# Mutations in a minibinder against cytosolic iron-sulfur assembly component 2A

The target, cytosolic iron-sulfur assembly component 2A: MQRVSGLLSWTLSRVLWLSGLSEPGAARQPRIMEEKALEVYDLIRTIRDPEKPNTLEELEVVSESCVEVQEINEEEYLVIIRFTPTVPHCSLATLIGLCLRVKLQRCLPFKHKLEIYISEGTHSTEEDINKQINDKERVAAAMENPNLREIVEQCVLEPD

The starting minibinder, 63 residues long: PSPKEIELAILRRMLMETKIYLIKLLFDGPDAKDSPEENQRKGDAANEMIEMLKRMIREVENQ

Predicted starting complex, target first:
Amino acid sequence: MQRVSGLLSWTLSRVLWLSGLSEPGAARQPRIMEEKALEVYDLIRTIRDPEKPNTLEELEVVSESCVEVQEINEEEYLVIIRFTPTVPHCSLATLIGLCLRVKLQRCLPFKHKLEIYISEGTHSTEEDINKQINDKERVAAAMENPNLREIVEQCVLEPD
Amino acid sequence: PSPKEIELAILRRMLMETKIYLIKLLFDGPDAKDSPEENQRKGDAANEMIEMLKRMIREVENQ
């Protein structure tokens, strides 16, 4: 079903949309994943950059294409985010990744596992940063620091 | 720029650099040569520097 012609895929998507929560097989999965990816993106696009007076969307640190959602099971989803930092410091990239994690853990309405990566192309530095961002125990320990909490809060708070 | 604006720019840069240092300490863990106690002291010093810089910025802003 995922490899059927574009016309068949389009018609199945329209039927699923019109029928609401009814789910015919493969057509439901692509639409649900697309909807969940948009929910994720809507949450992260307004996060403020820690150095510049701009949001991550305005700086092109994140885009709709940077978010992928996969189903783990009927109740849980894997959310994968790849972002492109504009700043040269590895620690600021780590902070952006932390803000993504905090915002989604706080606000995302569905059960998920989260993987966050940097898309710069260098291997050793990227792997270290990606490991730090994805280490839940290290993140939790770091967030015990009140100044780090304040830095993150300033980035993830909604404007106004 | 005015002398006030120059001072604020310097203080804000120092604040950002101290925040970066704190993040590095918290995520890189102890340096291979640092004991956990030395790493904690460095973190406490960074926290104190951040608080001091915030106060200095507020004082300059209120002039």

The site on the target is mostly helical. It includes nonpolar side chains (L92, L95, L98, V139, A142, L148, I151) alongside polar and charged ones (S91, T94, D128, Q132, R138, N147, E150), with P50, E51, H89 and N145 in loops. The binder faces it with helix 1, the following loop and part of helix 2.

All structures and binding outcomes here come from computation rather than experiment. Each trial makes one mutation in the parent, meaning the best binder so far, and is judged against it.

## Trial 1: N to Y at position 47

Binder N47, on helix 2, hydrogen-bonds to target N147. Would you expect a mutation to Y to destabilise the complex?

Yes, the complex is likely destabilised, and the parent stays. The variant cannot be placed reliably on the target, so its contacts are unknown. A bulky ring probably cannot reproduce the hydrogen bond made by the small amide.

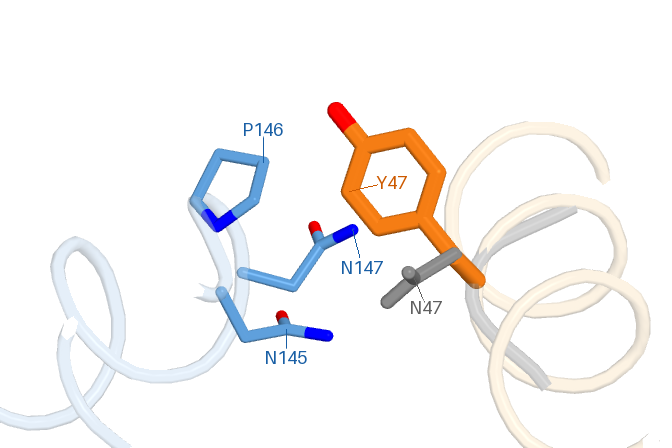
N to Y at position 47, overlaid on the parent's pose, with the old side chain gray, the new one orange and target N145, P146 and N147 blue. Dashes in these pictures mark polar contacts in a single prediction; the discussion ignores those that don't recur across predictions.

## Trial 2: M to F at position 16

Binder M16, on helix 1, rests against target E51. What would you expect F to do to the strength of binding, if anything?

Probably nothing, so the parent is kept. F16 still meets E51 and also reaches target L92, while binder I20 gains contact with target S91. However, binder R13 loses its salt bridge to E51, and the gains and loss may cancel.

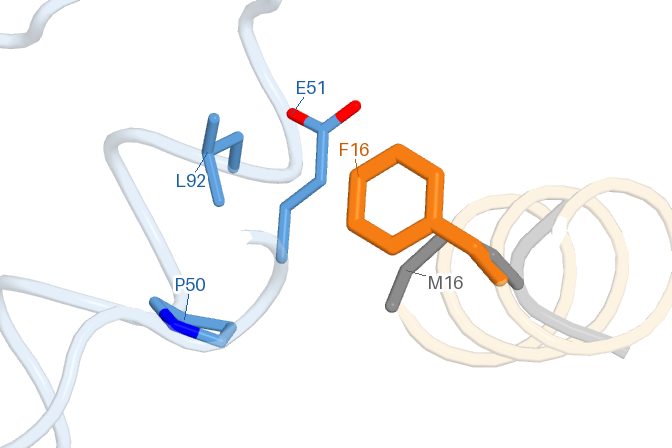
M to F at position 16, with target P50, E51 and L92.

## Trial 3: L to M at position 26

Binder L26, at the end of helix 1, sits against target N145 and L148. Compared with the parent, does the M version bind better?

No, predicted binding declines, and L stays. No dependable bound arrangement emerges. Both residues are nonpolar, which suggests that the compact, branched shape of leucine matters here.

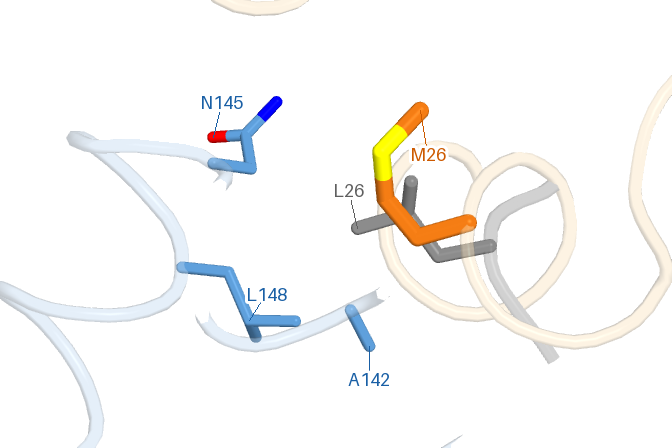
L to M at position 26, with target A142, N145 and L148.

## Trial 4: F to E at position 27

F27, in the binder's loop, nestles among target T94, L98, Q132, R138, V139 and A142, with a backbone hydrogen bond to R138. What's the binding verdict on a mutation to E?

Unfavorable: binding is predicted to weaken, and F stays. The variant's position on the target is uncertain. Although E could in principle pair with R138, it probably puts a charge into a largely nonpolar pocket that the ring fills better.

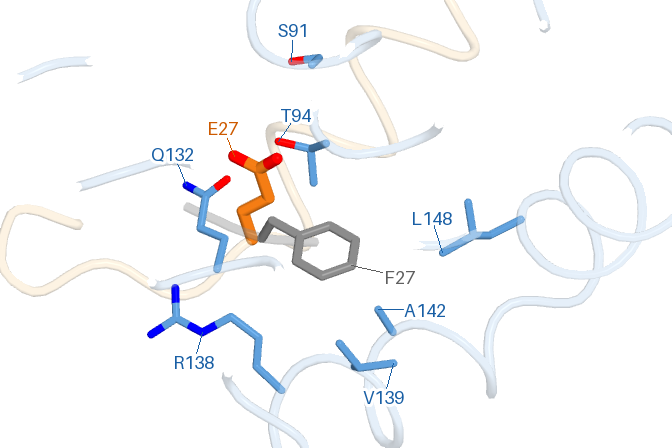
F to E at position 27, overlaid on the parent's pose, with target residues including T94, Q132, R138, V139 and A142.

## Trial 5: N to L at position 47

Binder N47 still makes its hydrogen bond to target N147. Would you expect L in its place to destabilise the complex?

Yes, the complex is likely less stable, so N is retained. Again the contacts cannot be read with confidence. L is close to N in size, but its side chain cannot hydrogen-bond. Taken with the Y result, this points to a need for the amide itself.

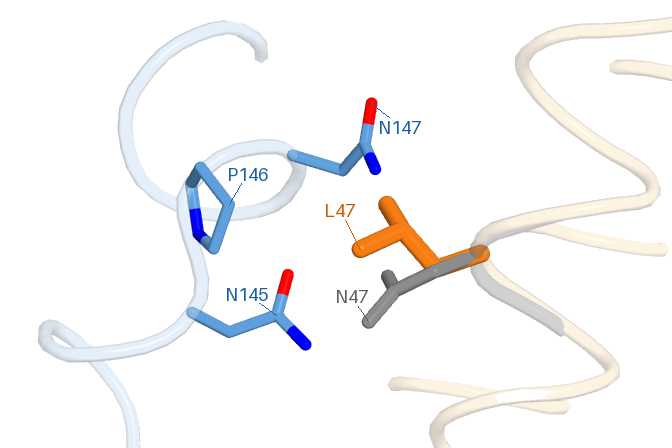
N to L at position 47, overlaid on the parent's pose, with target N145, P146 and N147.

## Trial 6: L to G at position 22

Binder L22, on helix 1, lies against target N145 and N147. What, if anything, should a mutation to G do to binding strength?

Probably weaken it, and the parent stands. The prediction gives no trustworthy placement. G removes the side chain and favors a helix much less than L does, so both packing and local structure may suffer.

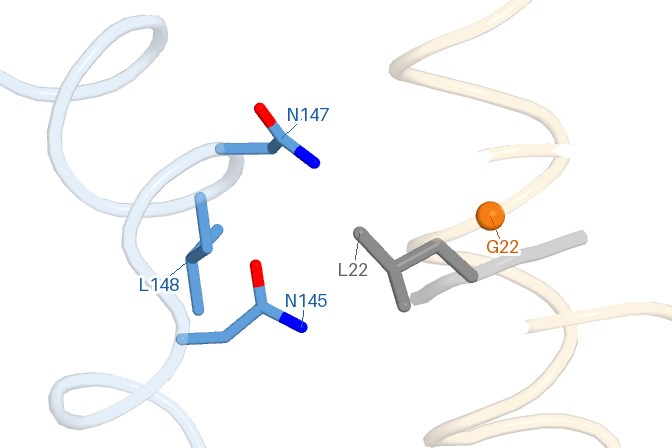
L to G at position 22, with target N145, N147 and L148.

## Trial 7: R to P at position 13

Binder R13, on helix 1, forms a salt bridge with target E51. Does the P version improve on the parent's binding?

No, predicted binding is on a par, and R stays. P13 makes no lasting contact with the target. Losing a salt bridge and putting proline in a helix would usually carry a cost, and the contacts do not explain why none appears.

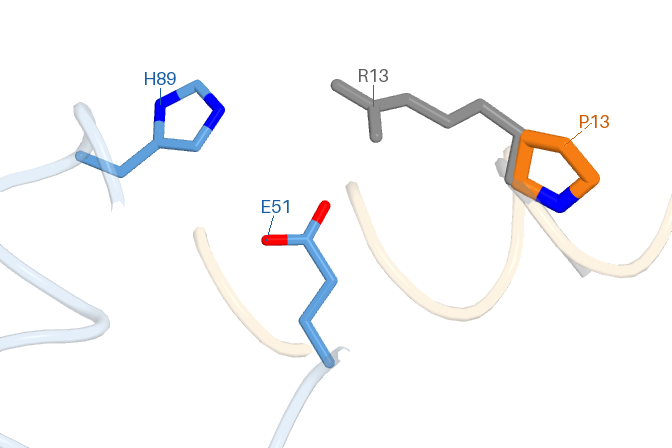
R to P at position 13, with target E51 and H89.

## Trial 8: L to K at position 22

Binder L22 offers a nonpolar surface to target N145 and N147. What's the binding verdict on K here?

Unfavorable: weaker binding is expected, so L remains. The bound arrangement is unresolved. K is long and suits a helix, so the likeliest fault it shares with G is the loss of leucine's branched, nonpolar packing surface.

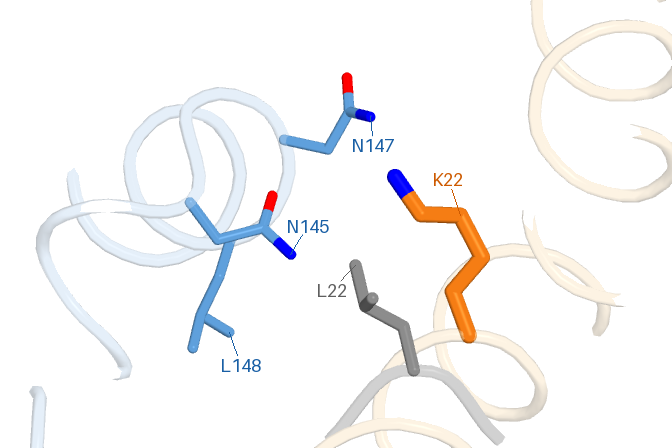
L to K at position 22, with target N145, N147 and L148.

## Trial 9: L to D at position 26

Binder L26 touches both polar N145 and nonpolar L148 on the target. Would you expect a mutation to D to destabilise the complex?

Yes, it likely does, and the parent is unchanged. No reliable contacts can be assigned. A short, charged side chain is presumably a poor partner for L148, and is costly to remove from water.

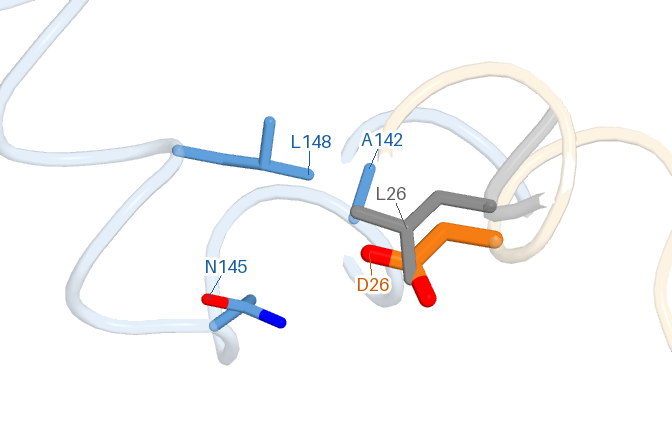
L to D at position 26, with target A142, N145 and L148.

## Trial 10: D to P at position 28

D28, in the binder's loop, hydrogen-bonds to target Q132. What effect, if any, would you expect P to have on binding?

It probably strengthens it, and this variant becomes the parent. P28 holds Q132 through a backbone hydrogen bond, and binder P30 now meets target D128, although binder F27 loses its backbone bond to target R138. Proline restricts backbone motion and may hold the loop in a shape that suits the site. Removing a negative charge in the region of D128 could also help.

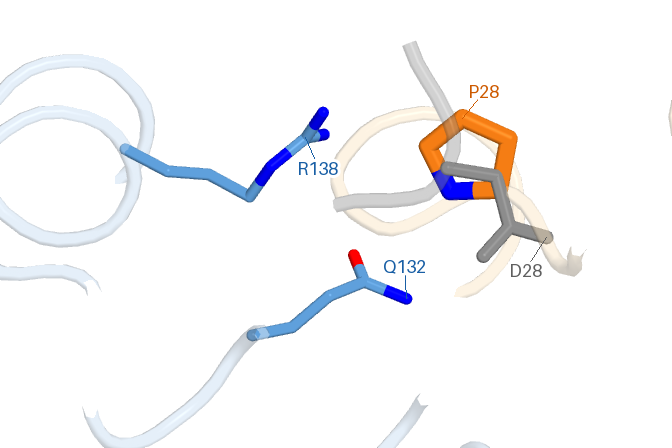
D to P at position 28, with target Q132 and R138.

## Trial 11: R to M at position 13

In the new parent, binder R13 only grazes target E51. Does the M version bind better than this parent?

No, computed binding declines, and R is kept. M13 has no persistent target contact. Lost attraction to E51 is a tempting explanation, but P also removes the charge and is tolerated in the earlier parent. The contacts leave the difference unexplained.

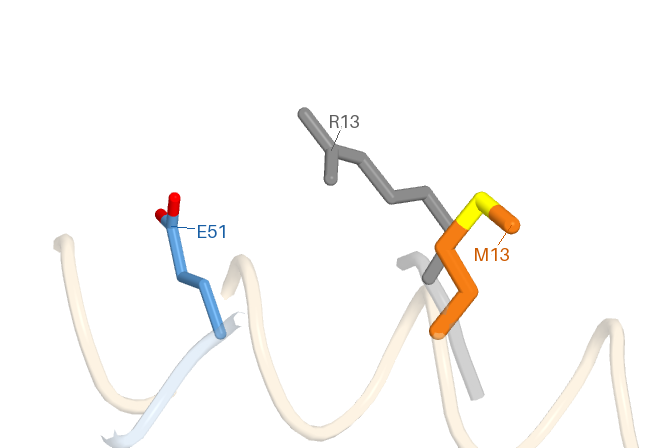
R to M at position 13, with target E51.

## Trial 12: K to L at position 24

Binder K24, on helix 1, makes only glancing contact with target S91. What's the binding verdict on a mutation to L?

Unfavorable: modelled binding is weaker, so K stays. L24 brushes target C90 and S91, a change too small to account for the result. The position may be exposed to water and better served by a charged residue.

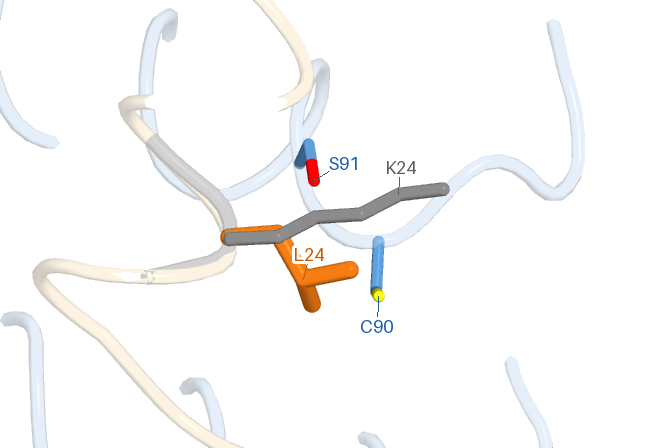
K to L at position 24, with target C90 and S91.

## Trial 13: G to I at position 43

Binder G43, on helix 2, has no consistent contact with the target. Would you expect I here to destabilise the complex?

No, the complex is likely stabilised, and I43 joins P28 in the parent. The new side chain only just reaches target N145, so direct contact explains little. Replacing a flexible glycine may instead firm up helix 2 or its packing within the binder.

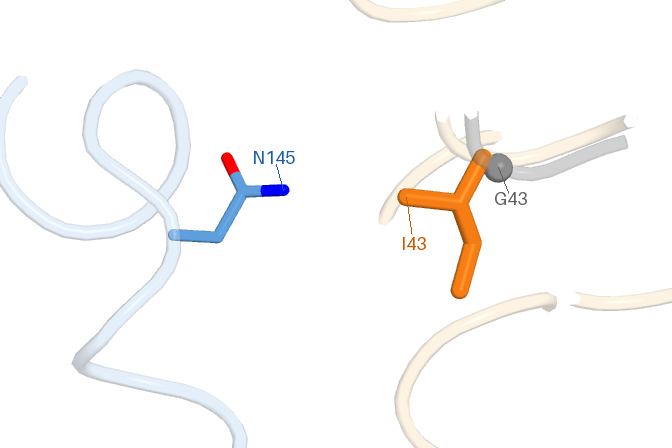
G to I at position 43, with target N145.

## Trial 14: I to V at position 23

In this parent, binder I23 on helix 1 presses against target S91 and L95. What would you expect V to do to binding strength, if anything?

Probably nothing, and I stays. V23 keeps both contacts and adds target T94. Binder L22 regains contact with target N147, and binder E51 no longer lies near the like-charged target E150. V is also nonpolar and beta-branched, which likely lets it do the same job.

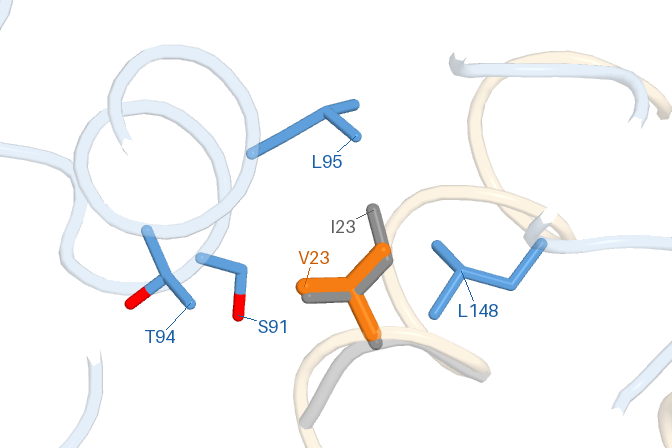
I to V at position 23, with target S91, T94, L95 and L148.

## Trial 15: L to N at position 26

Binder L26 now fits against target A142, N145 and L148. Compared with the parent, does the N version have improved binding?

No, predicted binding declines sharply, and L is retained. N26 still touches A142 and L148 but loses N145. Binder L22 and I23 gain contact with L148, and binder E51 is no longer close to target E150, yet these shifts do not compensate. A polar amide probably sits poorly against nonpolar neighbours. Together with M and D, this suggests that both leucine's shape and its hydrophobicity count.

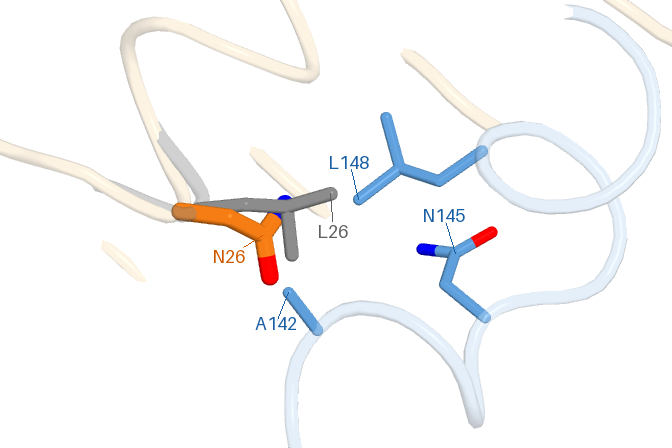
L to N at position 26, with target A142, N145 and L148.

## Trial 16: K to I at position 19

Binder K19, on helix 1, leans on target I151. What's the binding verdict on a mutation to I?

Favorable: stronger binding is predicted, and I19 is carried forward. It keeps the contact with I151, for which a nonpolar residue is likely a better partner than a charged one. Changes elsewhere may contribute. Binder I20 gains a backbone hydrogen bond to target S91, binder I23 reaches target L148, and binder K54 hydrogen-bonds to target N147. The close approach of binder E51 to target E150 also disappears.

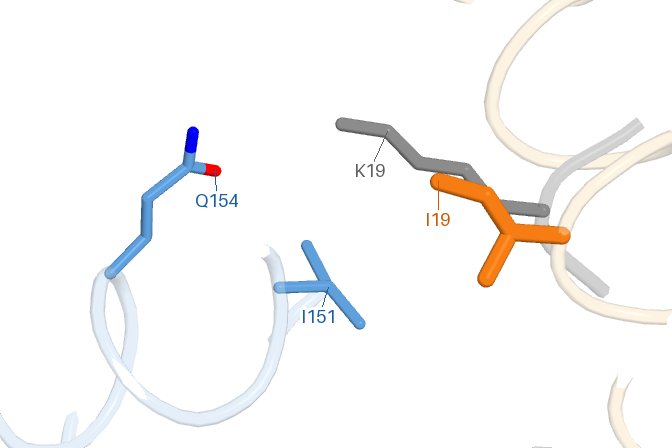
K to I at position 19, with target I151 and Q154.

## Trial 17: I to Y at position 20

Binder I20, on helix 1, contacts target S91 and L92 and has a backbone hydrogen bond to S91. Would you expect Y to destabilise the complex?

No, the complex is likely stabilised, and Y20 is kept. It preserves those interactions, extends to target E51 and H89, and hydrogen-bonds to that E51. Tyrosine seems to suit this mixed patch by offering a ring for packing and a hydroxyl for a polar partner.

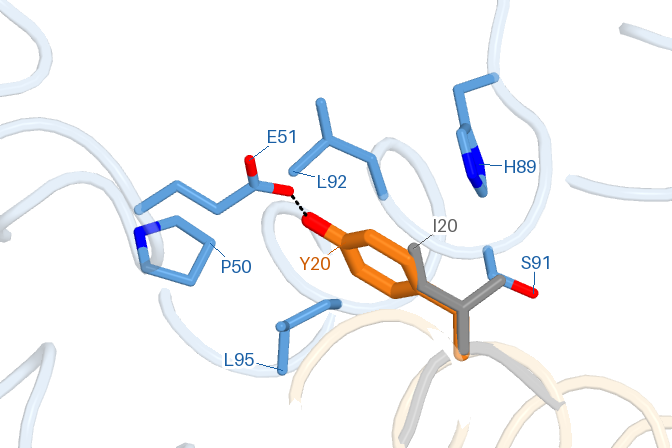
I to Y at position 20, with target P50, E51, H89, S91, L92 and L95.

## The design with P28, I43, I19 and Y20

The best design overall: PSPKEIELAILRRMLMETIYYLIKLLFPGPDAKDSPEENQRKIDAANEMIEMLKRMIREVENQ

It carries D to P at position 28, G to I at position 43, K to I at position 19 and I to Y at position 20. It is predicted to bind far better than the starting design, and its interface is modelled with confidence.

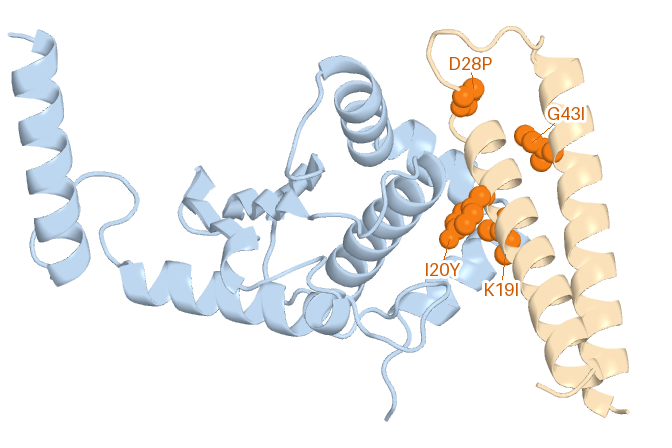
The whole final complex, with the target pale blue, the binder pale orange and the side chains that differ from the start as orange spheres.

## What this target wants from a binder

The predictions favor a largely nonpolar face on binder helix 1. They prefer L at position 22, beside target N145, and L at position 26, against target A142, N145 and L148. Position 23 accepts either I or V next to target L95. Y is favored at position 20, where it spans target L92 and E51. I is preferred to K at position 19, although its contact with target I151 is not a steady feature of the final model.

In the binder's loop, the predictions favor aromatic F27 in the pocket around target L98, V139 and A142, followed by a rigid P28 beside target Q132. On helix 2 they favor I over G at position 43, perhaps for structural support, and the small amide of N47, which in the final model hydrogen-bonds to target N145 and N147. Binder I50 also contacts N147, and binder K54 forms a salt bridge with target E150, but neither is varied here.

The predictions argue against N, D or even M at position 26, E at 27, G or K at 22, and Y or L at 47. Nor do they reward hydrophobicity everywhere: at the fringe of the interface, M at position 13 and L at position 24 both rank below the charged residues they replace.